# Mutating a nanobody against an ArsR regulatory protein

The target is an ArsR-family regulatory protein from Actinomycetes. The binder, a nanobody, meets a site made of strands, loops and parts of helices.

Target sequence: MPEEVLAIINAIGNSARTEMLRHLSSRAMSTRELADAVGVEHSRILRHLAVLEDLDLVVADHPRGQRRGVGRVVLWTTNRKRVEELGRRWTDYATSRRPSSAAQD

Starting nanobody: QVQLVESGGGLVQPRGSLRLSCAASGFVDEILVESWYRQAPGKEREMVSTIFVGTGSTNYSDSVKGRFTISRDNAKNTVYLHMNSLKPEDTAVYYCNARTDYSRPWGQGTQVTVSS

Predicted structure:
């Protein structure tokens, strides 16, 4: 199994992370708003966002290392193009289709 | 590739207003987030305001909330920062930044000076 396909399964094979992606597609949200919307503890939201961000499935408005500070509220959104790309790669593998050479770029 | 060009900086009196523009060109369909940052002499660059292209959601730092407004003209691929009630503390070089999947291009910066 390709490493990227395995990483997709590990990221989206979680109901909370999938619901987070759905909410963040509608509007950008803070971690507090996400916790309320998904019904998951705030510390778990932070861990879920880290998993999703490592695959570029979500985007923050502040760079890593600049997310702490007085009065700083970080907002997140779903990277819809990246979700669609990874979904396509998973589907191609599951149906025994060869990925196009353009998808490797 | 995305290129960003800022304009609209200048010298303004306290309590004055100014509008900054950031025109994007190149692979503009790849832009996910556009932001204004600023850097005053001797200080770290800080985020001022952000707009998410897909949803239109906006964010502001506490220091500018209520005084500055970010907006985007999607047809022109141009982001604006409307600055009102300007203070000497707002004196800085203002930078436009965009985020794509592959890059985080910066503009060249535009100087805003609020006279004391």

All structures and outcomes here are computed, so experiments might show different effects on binding. Numbering is sequential along each chain, with no antibody scheme. Each candidate is built from and compared with the parent, the best design so far.

## E to I at position 30, Y to P at position 102

Problem: Binder E30 (CDR1) grazes target K81, and Y102 (CDR3) has no steady contact. Is this candidate a predicted gain or loss for binding?

Solution: Seemingly a loss, with no reliable pose. Such sparse contacts explain little, and neither mutation can be singled out.

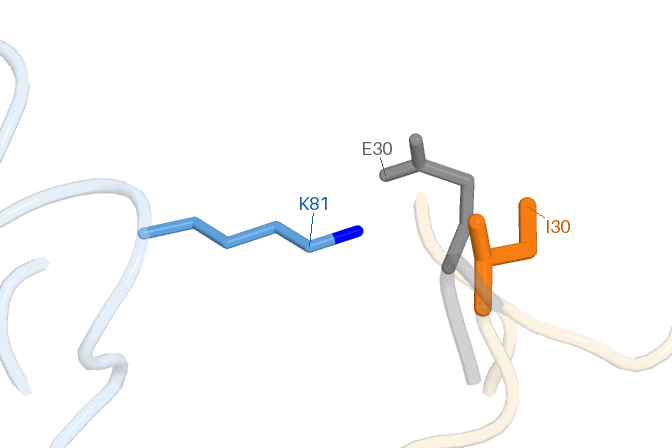
E to I at position 30 near K81, with the old side chain gray, the new orange and target residues blue. Each close-up shows one of several predicted models, with close polar atoms joined by dashes; the description keeps to bonds found in a majority of the models.

## L to I at position 32, F to L at position 52

Problem: Binder L32 (CDR1) rests on target N79, and F52 (CDR2) covers target A28, D61, L75 and T77. Do these mutations favour predicted binding or disfavour it?

Solution: They strongly disfavour it, leaving the pose uncertain. Leucine may underfill the ring's space, though isoleucine could also contribute.

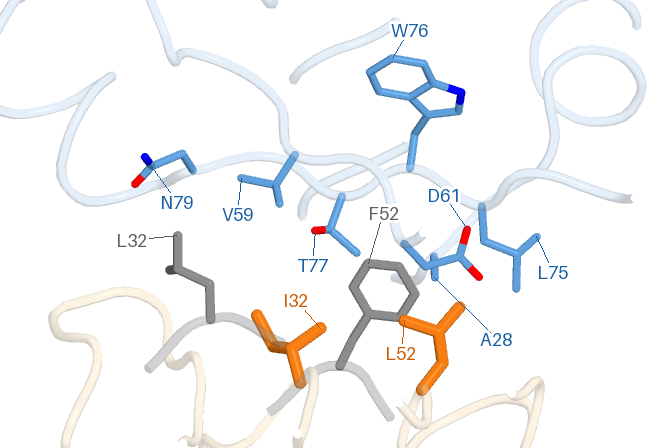
Both mutations, at 32 and 52, amid target A28, D61, L75, T77 and N79.

## D to F at position 29

Problem: The backbone of binder D29 (CDR1) hydrogen-bonds to target K81. Would phenylalanine disrupt modelled binding?

Solution: Yes, and no dependable pose emerges. An acid may suit the nearby lysine better than a hydrophobic ring does.

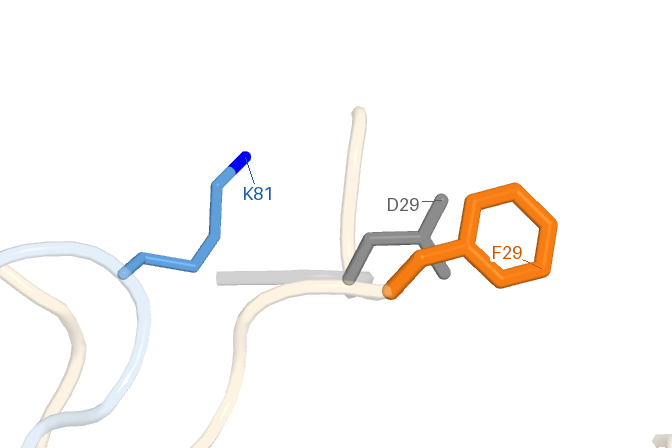
D to F at position 29 near target K81.

## T to W at position 58

Problem: Binder T58 (CDR2) only brushes target L75. Would you expect a gain or a loss?

Solution: Seemingly a large loss, without a settled pose. Contacts do not explain it; tryptophan might disturb the neighbouring binder residues.

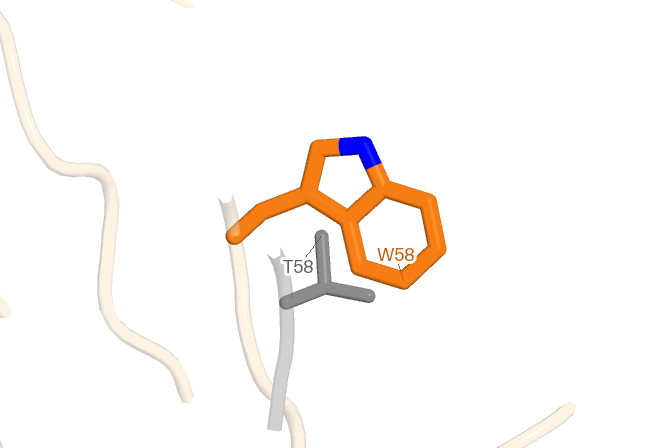
T to W at position 58, with no target residue close enough to draw.

## R to K at position 99

Problem: Binder R99 (CDR3) touches target V59, hydrogen-bonds to the A60 backbone and lies near the target's like-charged R67. Does lysine favour predicted binding?

Solution: It strongly favours it, and this candidate becomes the parent. K99 keeps only the V59 contact, while binder L32 and V33 also settle onto that valine. The shorter side chain probably eases repulsion and makes room, outweighing the lost hydrogen bond.

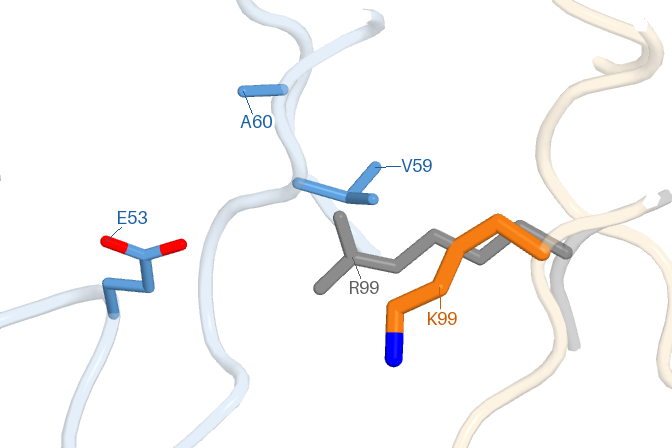
R to K at position 99 beside target E53, V59 and A60.

## D to P at position 101

Problem: Binder D101 (CDR3) hydrogen-bonds to target N79. Would proline disrupt modelled binding?

Solution: Yes, it does. P101 bonds to N79 through its backbone and touches target K81, and the framework gains contacts, but binder L32 and V33 leave target V59. Proline's rigidity may reseat the nanobody.

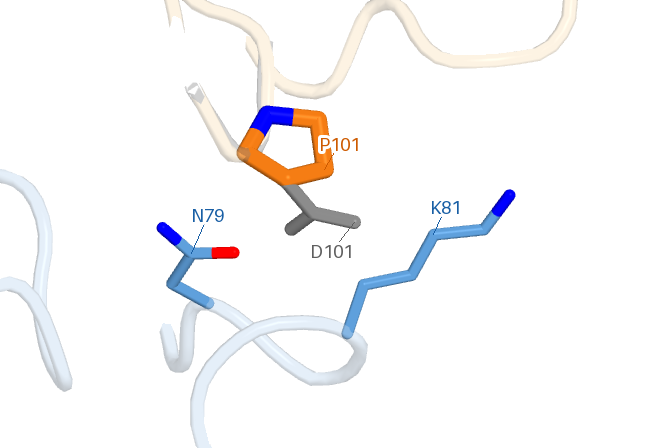
D to P at position 101 near target N79 and K81, the old binder laid onto the new pose.

## S to Q at position 57

Problem: Binder S57 (CDR2) sits against target A28, hydrogen-bonding to its backbone. Is glutamine a predicted gain or loss?

Solution: Seemingly a large loss. Q57 keeps both interactions and reaches target R27, but the binder's T50 hydrogen bond to target D61 goes, along with packing on target V59 and W76. The extra length may displace the binder.

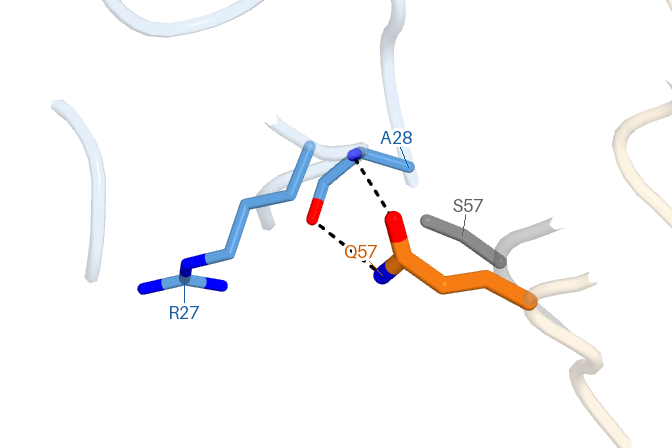
S to Q at position 57 beside target R27 and A28.

## F to W at position 52

Problem: Binder F52 lies against target A28, D61, L75, W76 and T77. Does tryptophan favour modelled binding or disfavour it?

Solution: It strongly disfavours it, and no convincing pose forms. The double ring is probably too large for this enclosed spot.

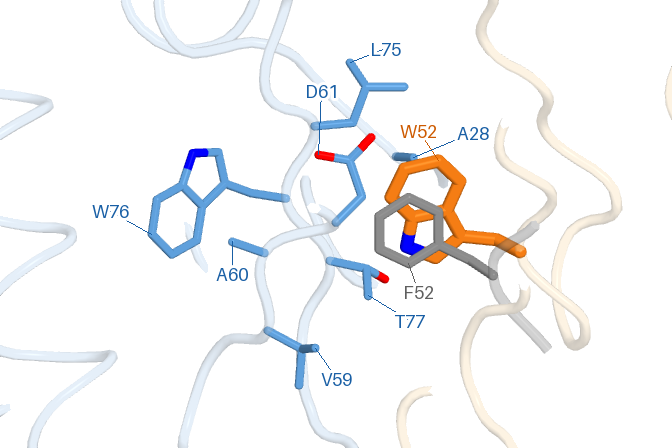
F to W at position 52 amid target A28, D61, L75, W76 and T77.

## T to V at position 55, S to Q at position 57

Problem: In CDR2, binder T55 touches target R27, and S57 bonds to target A28. Would this pair disrupt predicted binding?

Solution: No, binding looks undisturbed, and the parent stays. V55 and Q57 both touch R27, the A28 bond survives, and binder F52 gains target A60. Since glutamine alone fares much worse, valine appears to compensate.

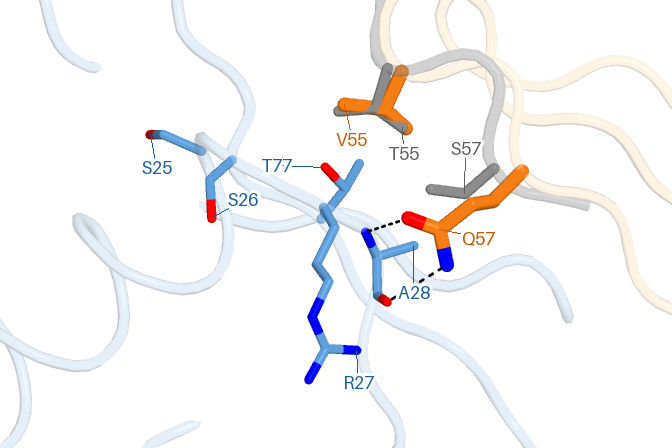
Both mutations, at 55 and 57, near target S26, R27 and A28.

## S to N at position 57, R to E at position 104

Problem: Binder S57 bonds to target A28, and R104 (CDR3) leans on target P63. Would you expect a gain or a loss?

Solution: Seemingly a large loss, with no trustworthy pose. The bulkier amide, the charge reversal or both could be responsible.

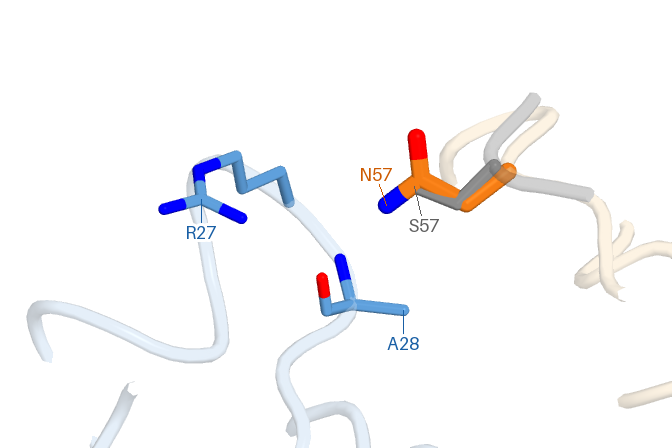
S to N at position 57 near target R27 and A28, the candidate laid onto the parent's pose.

## G to Q at position 54

Problem: Binder G54 (CDR2) makes no steady contact. Does glutamine favour predicted binding or disfavour it?

Solution: It favours it, giving a new parent. Q54 lies against target R80, and binder F52 gains target A60. A long, uncharged side chain plausibly extends the interface without repelling the arginine.

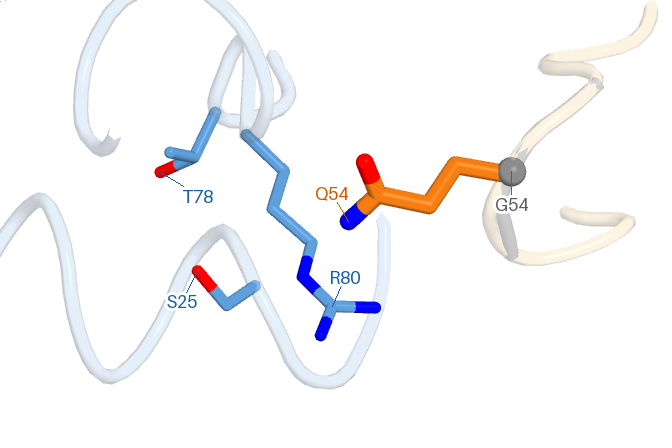
G to Q at position 54 near target S25, T78 and R80.

## S to Q at position 57, with Q54 present

Problem: Binder S57 still bonds to the target's A28 backbone. Would glutamine disrupt modelled binding in this parent?

Solution: Yes, binding suffers. Q57 keeps the bond and touches target R27, but binder T55 loses that arginine, suggesting that the two compete.

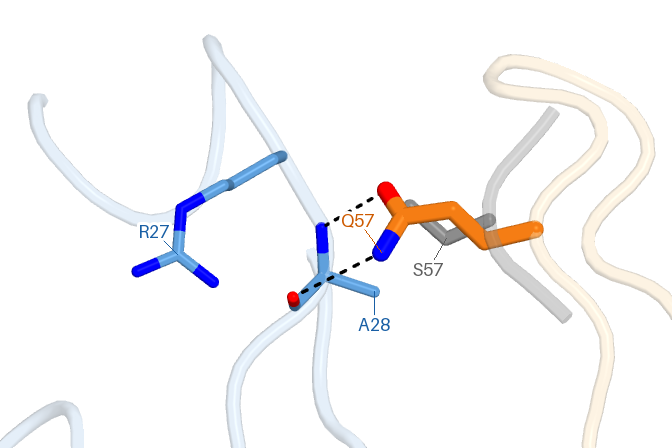
S to Q at position 57 against target R27 and A28.

## N to Y at position 59

Problem: Binder N59 (CDR2) hydrogen-bonds to target D61 and the V73 backbone, and touches target L75. Is tyrosine a predicted gain or loss?

Solution: Seemingly a large loss, leaving the pose unresolved. A bulky ring probably cannot reproduce the compact amide's bonds.

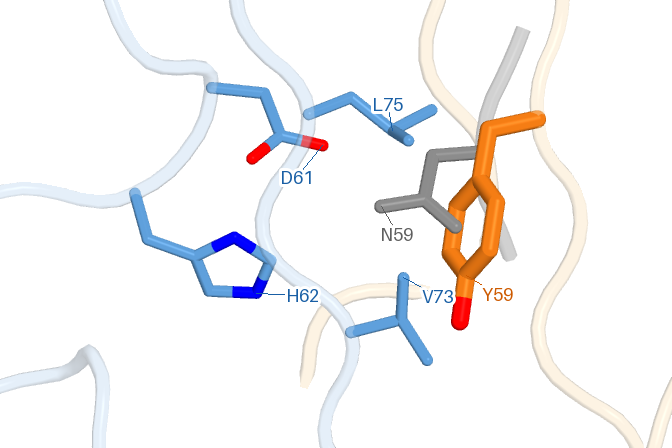
N to Y at position 59 among target D61, H62, V73 and L75.

## D to P at position 101, with Q54 present

Problem: Binder D101 still hydrogen-bonds to target N79. Does proline favour modelled binding here?

Solution: It strongly disfavours it. P101 merely touches N79. Binder Y37 gains contacts, but V33's packing and T50's bond to target D61 vanish, again suggesting a reseated binder.

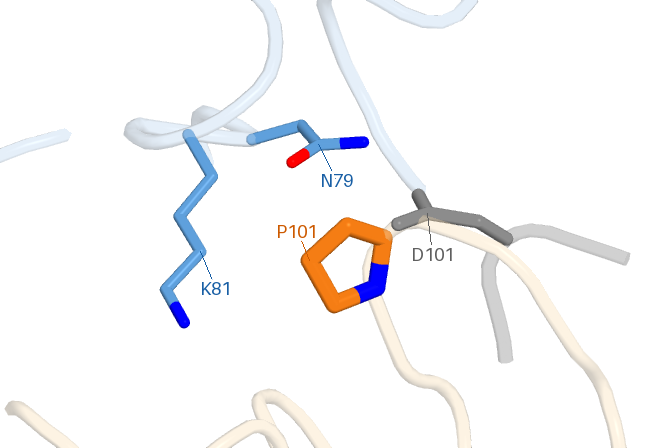
D to P at position 101 beside target N79 and K81.

## N to K at position 59

Problem: Binder N59 links target D61, V73 and L75. Would lysine disrupt predicted binding?

Solution: Yes, severely. K59 forms a salt bridge with D61 and keeps the other contacts, yet binder T50 loses its D61 bond, and packing on target V59 and H62 thins. Fit apparently matters more than charge pairing.

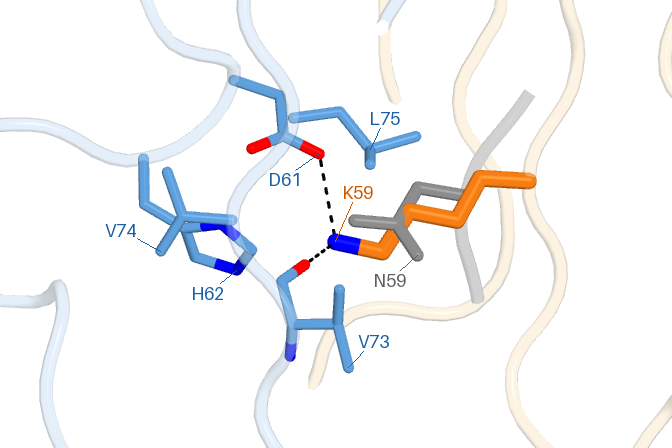
N to K at position 59 near target D61, H62, V73 and L75.

## E to M at position 34, S to Q at position 57

Problem: Binder E34 (CDR1) has no steady contact, and S57 bonds to target A28. Would you expect a gain or a loss?

Solution: Seemingly a large loss. M34 finds no steady partner, Q57 again takes target R27 from binder T55, and binder F52 loses target A60. Methionine evidently fails to rescue glutamine.

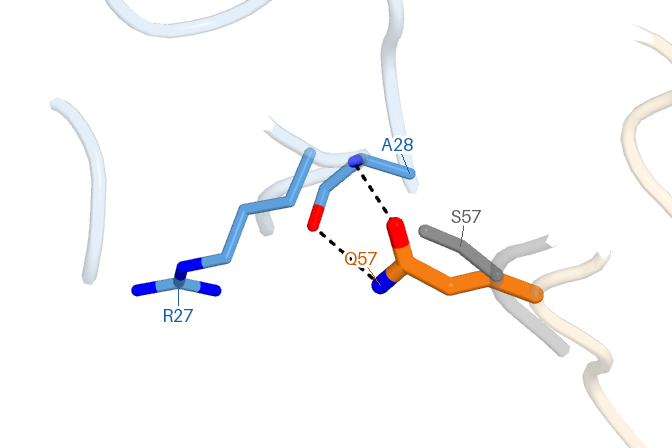
S to Q at position 57 next to target R27 and A28.

## T to I at position 58

Problem: Binder T58 skims target L75. Does isoleucine favour predicted binding or disfavour it?

Solution: It disfavours it. I58 also just skims L75. Binder Y37 and R104 gain hydrogen bonds, but L32 and V33 leave target V59 and T50's bond to target D61 breaks, so the effect is probably indirect.

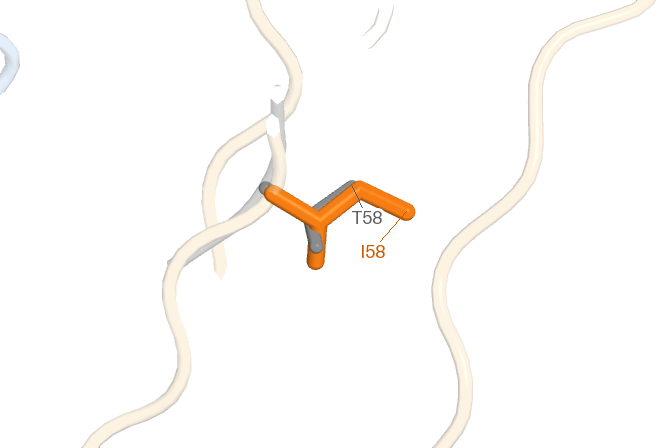
T to I at position 58, with no target residue within drawing range.

## E to M at position 34, T to V at position 55

Problem: Binder E34 lacks a steady contact, and T55 touches target R27. Would this pair disrupt modelled binding?

Solution: No, it enhances it, and this candidate becomes the parent. V55 spans target S26 and R27, while M34 stays without a steady partner. Replacing a hydroxyl with a methyl may improve packing, but neither mutation is tested alone.

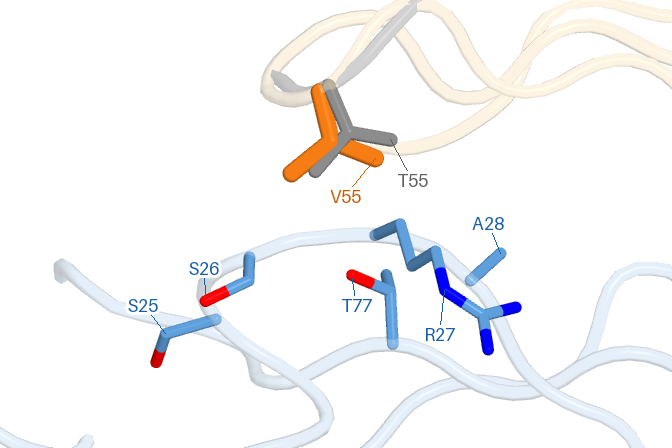
T to V at position 55 near target S26, R27 and A28.

## S to Q at position 57, D to P at position 101

Problem: Binder S57 bonds to target A28, and D101 to target N79. Is this candidate a predicted gain or loss?

Solution: Seemingly a loss. Q57 holds A28, and P101 bonds to N79 through its backbone and touches target K81. However, the pose shifts, trading contacts on target V59 and D61 for ones on P63 and Q66, apparently a poor exchange.

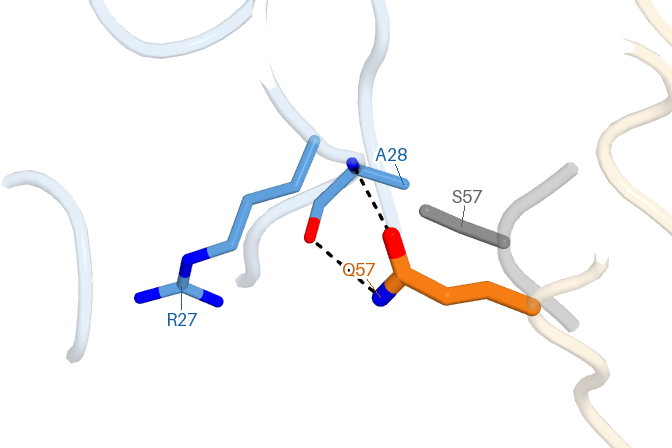
S to Q at position 57 alongside target R27 and A28.

## What this target wants from a binder

The best design carries M34, Q54, V55 and K99. It has a confidently modelled interface and is predicted to bind far better than the start.

Final nanobody: QVQLVESGGGLVQPRGSLRLSCAASGFVDEILVMSWYRQAPGKEREMVSTIFVQVGSTNYSDSVKGRFTISRDNAKNTVYLHMNSLKPEDTAVYYCNAKTDYSRPWGQGTQVTVSS

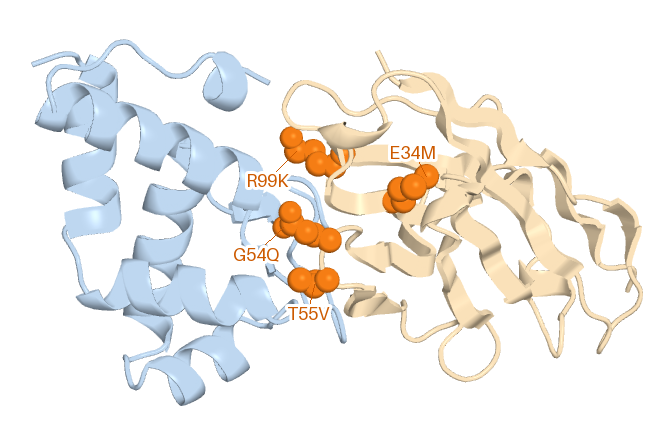
The final complex, target pale blue and binder pale orange, with mutated side chains as orange spheres.

The predictions favour an interface centred on CDR2: phenylalanine at 52 against target L75, W76 and T77, a small serine at 57 bonding to target A28, and compact polar T50 and N59 bonding to target D61. At the edge, they favour glutamine at 54 on target R80 and probably valine at 55 on target S26 and R27. Lysine at 99 is preferred to arginine, sharing target V59 with the binder's hydrophobic L32 and V33, while aspartate at 101 bonds to target N79. Methionine's role at 34 remains unclear.

They disfavour bulkier side chains at binder positions 52, 57, 58 and 59, phenylalanine at 29 and proline at 101. New contacts, even a salt bridge, do not appear to repay a loosened hold on target V59 and D61.